Researcher: What surface of the target does this nanobody cover?

Modeller: It covers part of the sheet of RaiA, a ribosome-associated translation inhibitor from Pseudomonadota, along with a neighbouring arginine-rich helix. Every structure and binding effect here is computed, not measured.

Researcher: The target sequence is: MQIDIQARDFTLTEGLRAHVERRLRFALTRYRDCVRRITVRLADVNGPRRGADKRCLLQLRLNGLPDIIVEDIEADLYVAVDRAVSRARRTVERYQQRRRNPLNHPFQQGSDDWV

The starting nanobody, numbered sequentially rather than by an antibody scheme, is: QVQLVESGGGLVQAGGSLRLSCAASGLTSSLLATAWFRRAPGKEREFVAAIIRLDGRTYYADSVKGRFTISRDHAKNTVSLQMNSLRPEDTAVYYCAAAQSGTAIIIGAPEDYDYWGQGTRVTVSA

The two are predicted to dock like this:
Amino acid sequence: MQIDIQARDFTLTEGLRAHVERRLRFALTRYRDCVRRITVRLADVNGPRRGADKRCLLQLRLNGLPDIIVEDIEADLYVAVDRAVSRARRTVERYQQRRRNPLNHPFQQGSDDWV
Amino acid sequence: QVQLVESGGGLVQAGGSLRLSCAASGLTSSLLATAWFRRAPGKEREFVAAIIRLDGRTYYADSVKGRFTISRDHAKNTVSLQMNSLRPEDTAVYYCAAAQSGTAIIIGAPEDYDYWGQGTRVTVSA
């Protein structure tokens, strides 16, 4: 499971890099069979809420399957990282549950009035 | 809230091209991603393409890779799908969808998208 960390418009300190890697490995190493690569993009942005301007975007590349994209925007970059990692873990778990229970395929039960 | 309106559908011969547009209005700065899905008669929704708002990264279904191009025009709040080398199996209603910022999505999962357009019909004749 490869981790790639990028920062835009600020310094990626060794402390921040170590924190991101530690949080991702603690949360996701158990899923290393399906999560091949994690790209982390950290930036200052105009967020959807006032005062929330630190973005953590995670791109999880999976084996032979569409990527998982996670974004969290907060006032505190460490909070954005921690929450994004938690969302990533829950999303991987949802994906794994879908693969374990194929009889619960949503495409067999779709509705035509979803608009 | 966000509203999405598709345009550009129509009838085209196999091998032809069409360009679909998705006009977004409302709180569009709050979007994580915009995607195109399609539904052929009697089939489930199928992922076509997606673009991430802030970094412009794109994703494509294997069935359209190399033929379709998704792009974004920031000035007009539009996302376009250029469809080249069209085949009869591309016949479907094409839907624009968008996901909120501060969330997580599986790119190809329609249930992860919060906003949907009404759809635009594309028919590709042999």
């Amino acid at each position: 499971m490869q981790i790639d960390i990028q920062a835009r418009d600020f310094t990626l300190t060794e402390g921040l890099r170590a924190h991101v890697e530690r949080r991702l490995r603690f949360a996701l190493t158990r899923y290393r069979d399906c999560v091949r690569r994690i790209t982390v993009r950290l930036a200052d942005v105009n967020g959807p809420r006032r005062g929330a301007d630190k973005r953590c975007l995670l791109q999880l590349r999976l084996n032979g399957l569409p990527d998982i994209i996670v974004e969290d925007i907060e006032a505190d970059l460490y909070v954005a990282v921690d929450r994004a990692v938690s969302r990533a873990r829950r999303t991987v778990e949802r994906y794994q549950q879908r693969r374990r229970n194929p009889l619960n395929h949503p495409f067999q039960q779709g509705s035509d009035d979803w608009v | 809230q966000v509203q999405l309106v598709e345009s550009g559908g129509g009838l085209v011969q196999a091998g032809g091209s069409l360009r679909l547009s998705c006009a977004a209005s409302g709180l569009t700065s709050s979007l994580l991603a915009t995607a195109w899905f399609r539904r052929a008669p009697g089939k489930e929704r199928e992922f076509v393409a997606a673009i991430i708002r802030l970094d412009g990264r794109t994703y494509y279904a294997d069935s359209v890779k190399g033929r379709f191009t998704i792009s974004r025009d920031h000035a007009k709040n539009t996302v376009s799908l250029q469809m080249n080398s069209l085949r009869p199996e591309d016949t479907a209603v094409y839907y624009c969808a968008a996901a909120q910022s501060g969330t997580a999505i599986i790119i190809g999962a329609p249930e992860d998208y919060d906003y949907w357009g009404q759809g635009t019909r594309v028919t590709v004749s042999a």

What does G108->D do in CDR3?

Modeller: G108 only grazes target P66. With the mutation, predicted affinity rises, and this design becomes the incumbent, the one to build on and compare against. D108 rests against P66, so having a side chain probably fills out the edge of the interface.

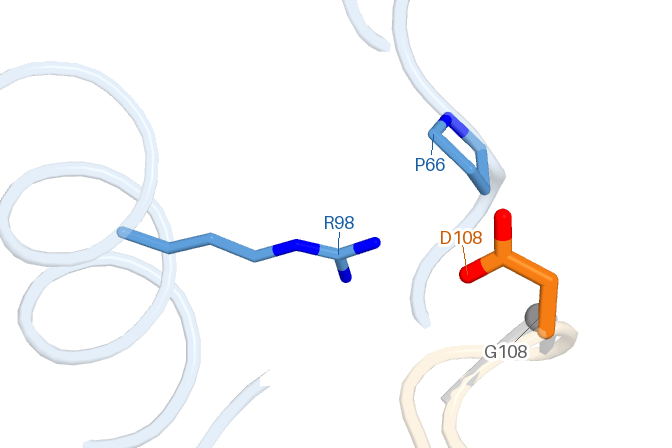
G108->D beside target P66 and R98, with the old side chain gray, the new one orange and target residues blue. These views use one predicted model apiece and draw its polar contacts as dashes; a bond that most other predictions lack is treated as absent in the text.

Researcher: And I105->F, also in CDR3?

Modeller: I105 lies against target I69, and their backbones hydrogen-bond. This design is far inferior by the score and is dropped. F105 keeps those contacts, but binder L32 loses touch with I69, suggesting that the ring crowds a shared patch.

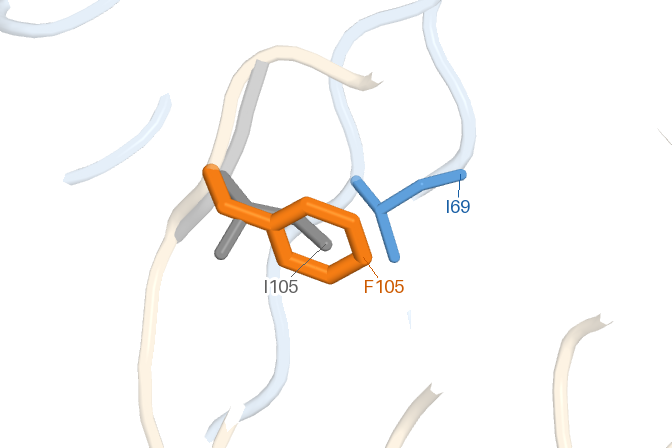
I105->F beside target I69.

Researcher: What about G102->K with A104->Y?

Modeller: In CDR3, the G102 backbone hydrogen-bonds to target E71, and A104 sits against target V70. Predicted binding is greatly reduced, so the incumbent stays. The model cannot place this binder reliably, leaving no new contacts to interpret. Either larger side chain might lack room.

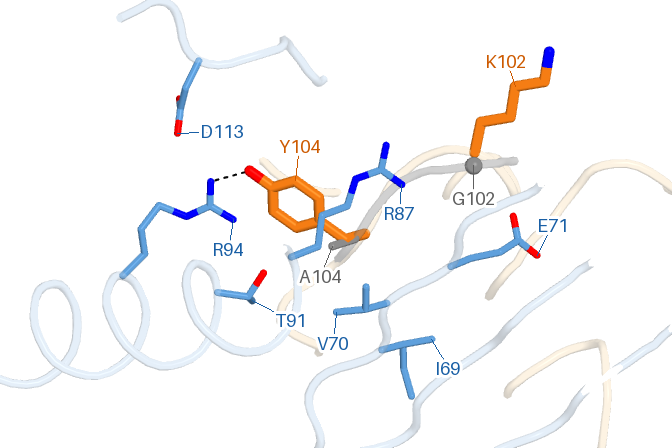
G102->K and A104->Y near target I69, V70, E71 and R87.

Researcher: How about R57->N with T103->S?

Modeller: R57 in CDR2 touches and hydrogen-bonds to target Q59, close to the positive charges of target R41 and R61. T103 in CDR3 pairs backbones with target E71. The design is superior by the score, and both mutations carry forward. The pose shifts: N57 hydrogen-bonds to R41 and Q59, S103 keeps the pairing, and binder D55 gains a salt bridge to target R55. Relief of charge repulsion is plausible, though neither mutation is tested alone.

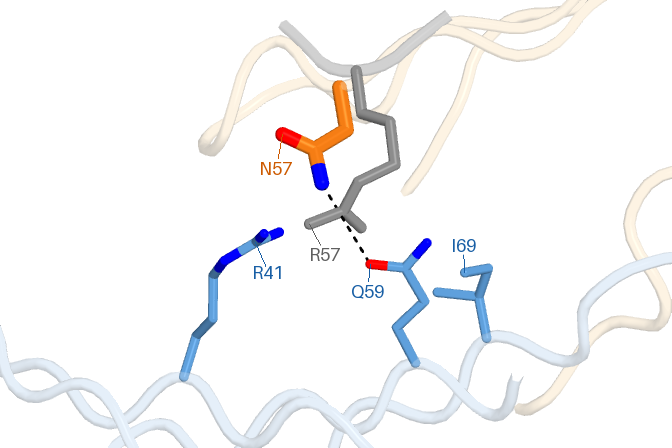
R57->N with target R41, Q59 and I69.

Researcher: What happens with S101->N?

Modeller: S101 in CDR3 hydrogen-bonds to target E71. Predicted affinity falls sharply, and serine stays. N101 still bonds to E71, but binder G102 no longer does, and binder I105 stops packing against target I69. The longer side chain seems to disturb the loop's fit.

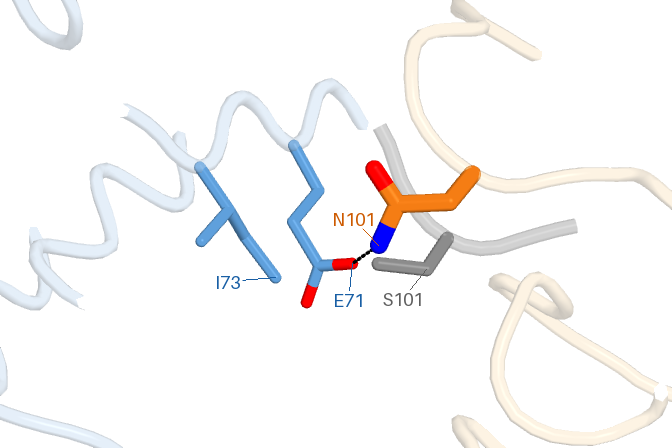
S101->N near target E71 and I73.

Researcher: And I105->F on the present incumbent?

Modeller: I105 still meets target I69 through packing and backbone pairing. The design is less likely to bind, by the model, and is set aside. F105 retains those contacts while binder L32 again loses I69. The penalty is smaller this time, but the repeat supports the idea of crowding.

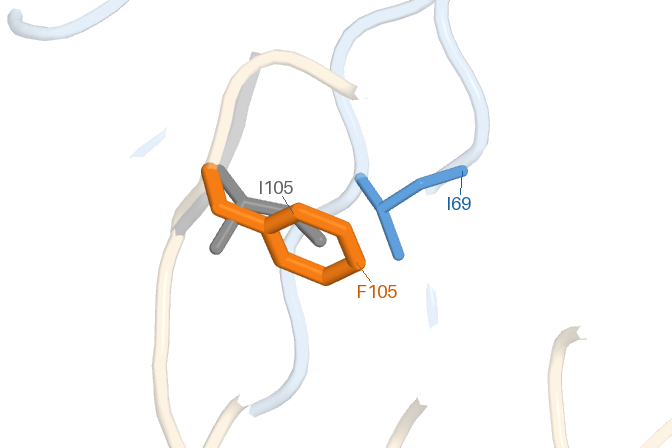
I105->F next to target I69.

Researcher: What about the binder's D112->S?

Modeller: This CDR3 aspartate forms a salt bridge with R94 on the target helix. Predicted binding is essentially unchanged, and the incumbent stands. S112 has no lasting target contact, so the bridge apparently adds little, perhaps because water competes for those charges.

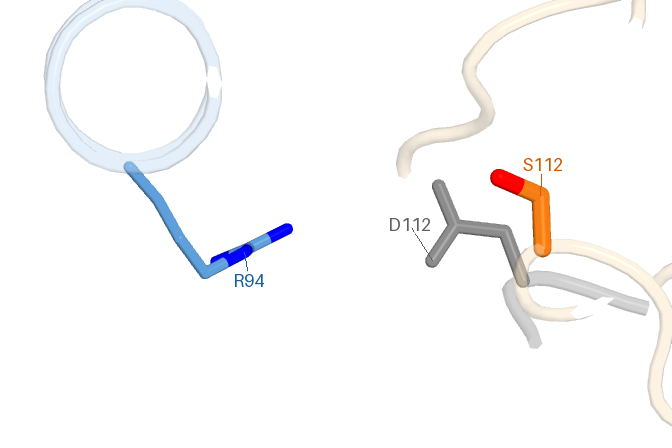
Binder D112->S near target R94.

Researcher: And I107->P together with D108->G?

Modeller: In CDR3, I107 touches target P66 and D67 and pairs backbones with D67, while D108 touches P66. The design is about level by the score, so neither mutation is kept. Proline, lacking an amide hydrogen, loses the pairing and rests on target I69; G108 makes no stable contact. The binder shifts, its D55 losing target R55 while its L54 reaches target R8 and L57. Gains may offset losses, but the mutations' effects cannot be separated.

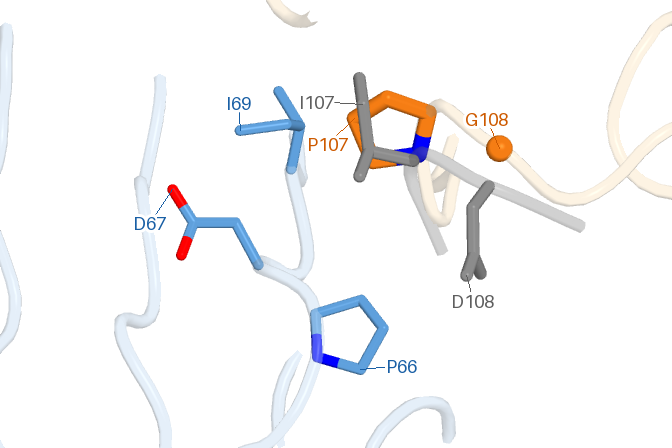
I107->P and D108->G with target P66, D67 and I69.

Researcher: What does S103->I do?

Modeller: S103 pairs backbones with target E71. Predicted affinity falls steeply, and the mutation is discarded. I103 preserves the pairing, but binder G102 loses its bond to E71. Threonine is also branched and coexists with that bond, so greater bulk or the missing hydroxyl is the likelier cause.

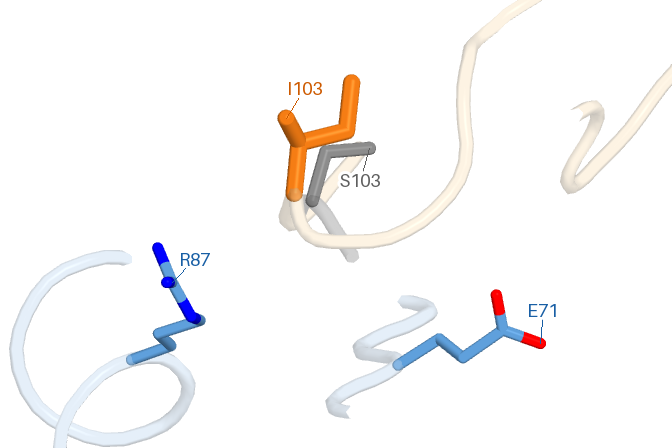
S103->I near target E71 and R87.

Researcher: And L32->V in CDR1?

Modeller: L32 lies across target I69 and E71. The model makes this design much less likely to bind, so leucine remains. V32 touches only E71, whose backbone partner switches from binder S103 to G102. Binder D55 loses its bridge to target R55, which now has binder R53's like charge nearby. Valine is probably too short to support the original arrangement.

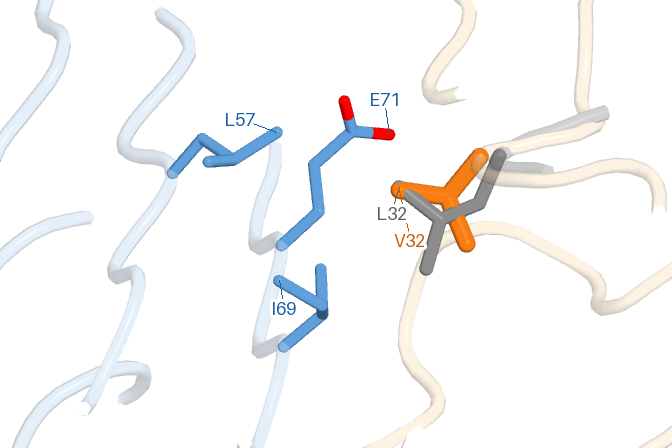
L32->V with target L57, I69 and E71.

Researcher: How does D55->W fare in CDR2?

Modeller: Binder D55 has that salt bridge to target R55. Predicted binding is about the same, and aspartate is retained. W55 lies against target R8, R41 and A43, so its broad ring may compensate for the lost charge pair.

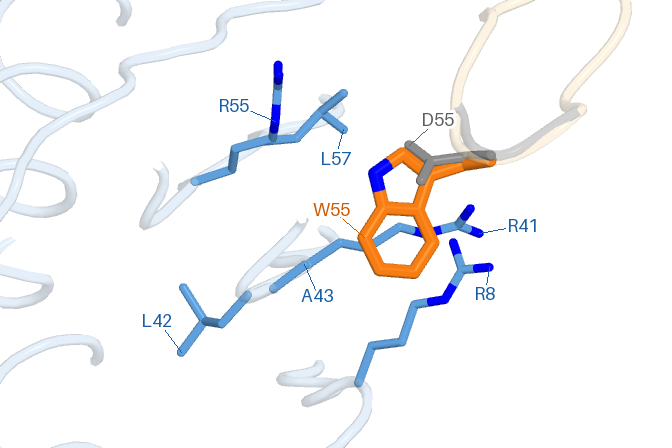
D55->W among target R8, R41, A43 and R55.

Researcher: What about I52->Y with S103->Y?

Modeller: I52 in CDR2 touches target I69, and S103 pairs with target E71. By the score the design is far inferior, and the incumbent holds. Y52 still meets I69, but Y103 loses the pairing and merely brushes target I69, E71 and R87. Binder G102's bond to E71, I105's packing and D55's bridge to target R55 also go. Excess bulk at 103 would fit the isoleucine result, although Y52 may share the blame.

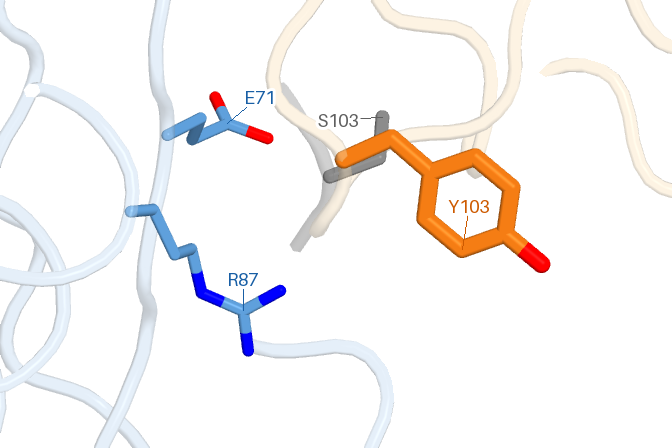
S103->Y near target E71 and R87.

Researcher: And I106->S?

Modeller: I106 in CDR3 leans on Y95 of the target helix. Predicted binding is reduced, so isoleucine stays. S106 still touches Y95, but a small polar side chain presumably buries less of the aromatic ring.

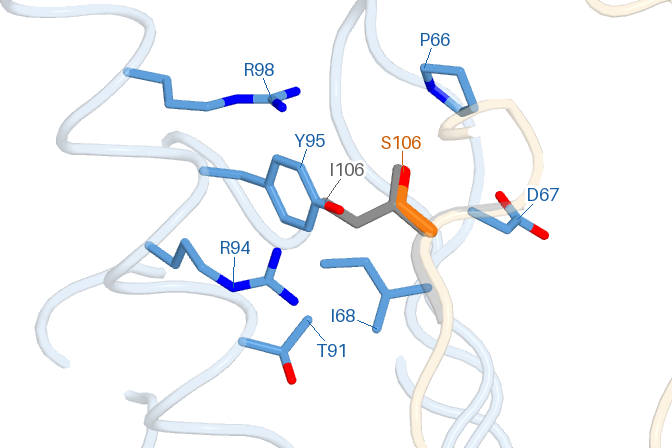
I106->S among target I68, T91, R94 and Y95.

Researcher: How about L32->H?

Modeller: Binder L32 spans target I69 and E71. Predicted affinity falls markedly, and leucine is kept. H32 touches both residues, but binder G102 switches to pairing with the E71 backbone, and binder D55 loses target R55. Valine brings those changes too, suggesting that this position needs leucine's particular nonpolar shape.

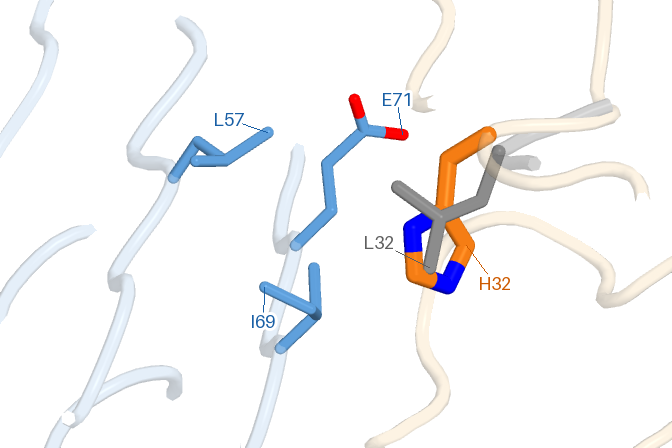
L32->H with target L57, I69 and E71.

Researcher: What does L54->V do?

Modeller: L54 in CDR2 rests against target R55. Predicted binding is improved, making this the incumbent. V54 touches both R55 and target L57, and the binder's framework R39 gains a salt bridge to target D112, although binder D55 loses its bridge to R55. The compact side chain may seat better on the sheet.

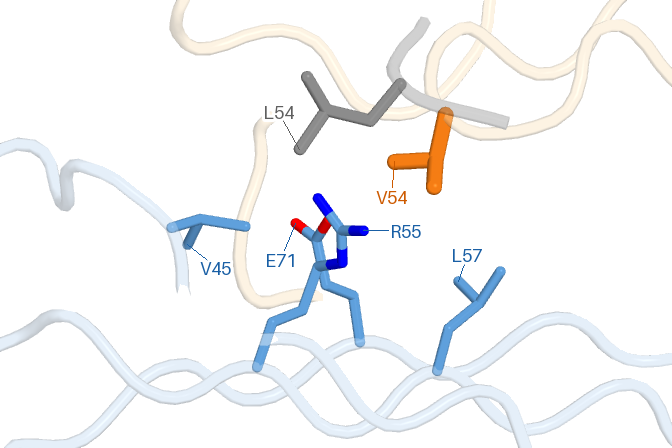
L54->V near target V45, R55, L57 and E71.

Researcher: Which design is best overall?

Modeller: This incumbent, carrying L54->V, R57->N, T103->S and G108->D, is far superior to the start by the score. Its sequence is: QVQLVESGGGLVQAGGSLRLSCAASGLTSSLLATAWFRRAPGKEREFVAAIIRVDGNTYYADSVKGRFTISRDHAKNTVSLQMNSLRPEDTAVYYCAAAQSGSAIIIDAPEDYDYWGQGTRVTVSA

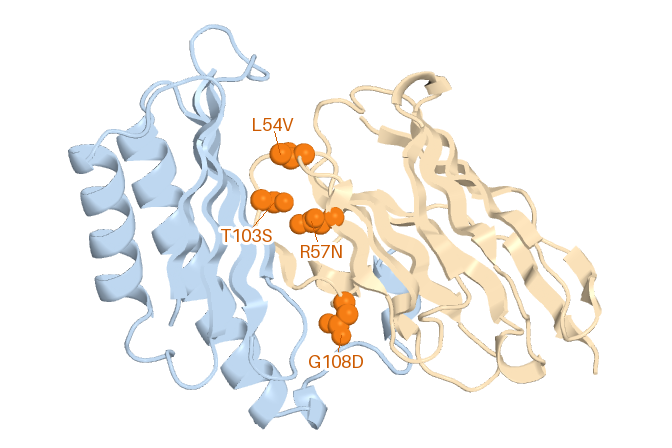
The final complex, with the target pale blue, the binder pale orange and side chains that differ from the start as orange spheres.

Researcher: What does this target want from a binder?

Modeller: The predictions favor a CDR3 running along the target's sheet edge, with binder 103, 105 and 107 pairing backbones with target E71, I69 and D67. They favor small residues at binder 101 to 104, leucine at 32 and isoleucine at 105 sharing target I69, and a nonpolar 106 against the helix. Around that core, they prefer a compact valine at binder 54, aspartate over glycine at 108, and probably a neutral polar 57 near the target's arginines. The salt bridges from binder 55 and 112 look replaceable. They disfavor added bulk at 101 to 104, phenylalanine at 105, serine at 106, and a shorter or polar residue at 32.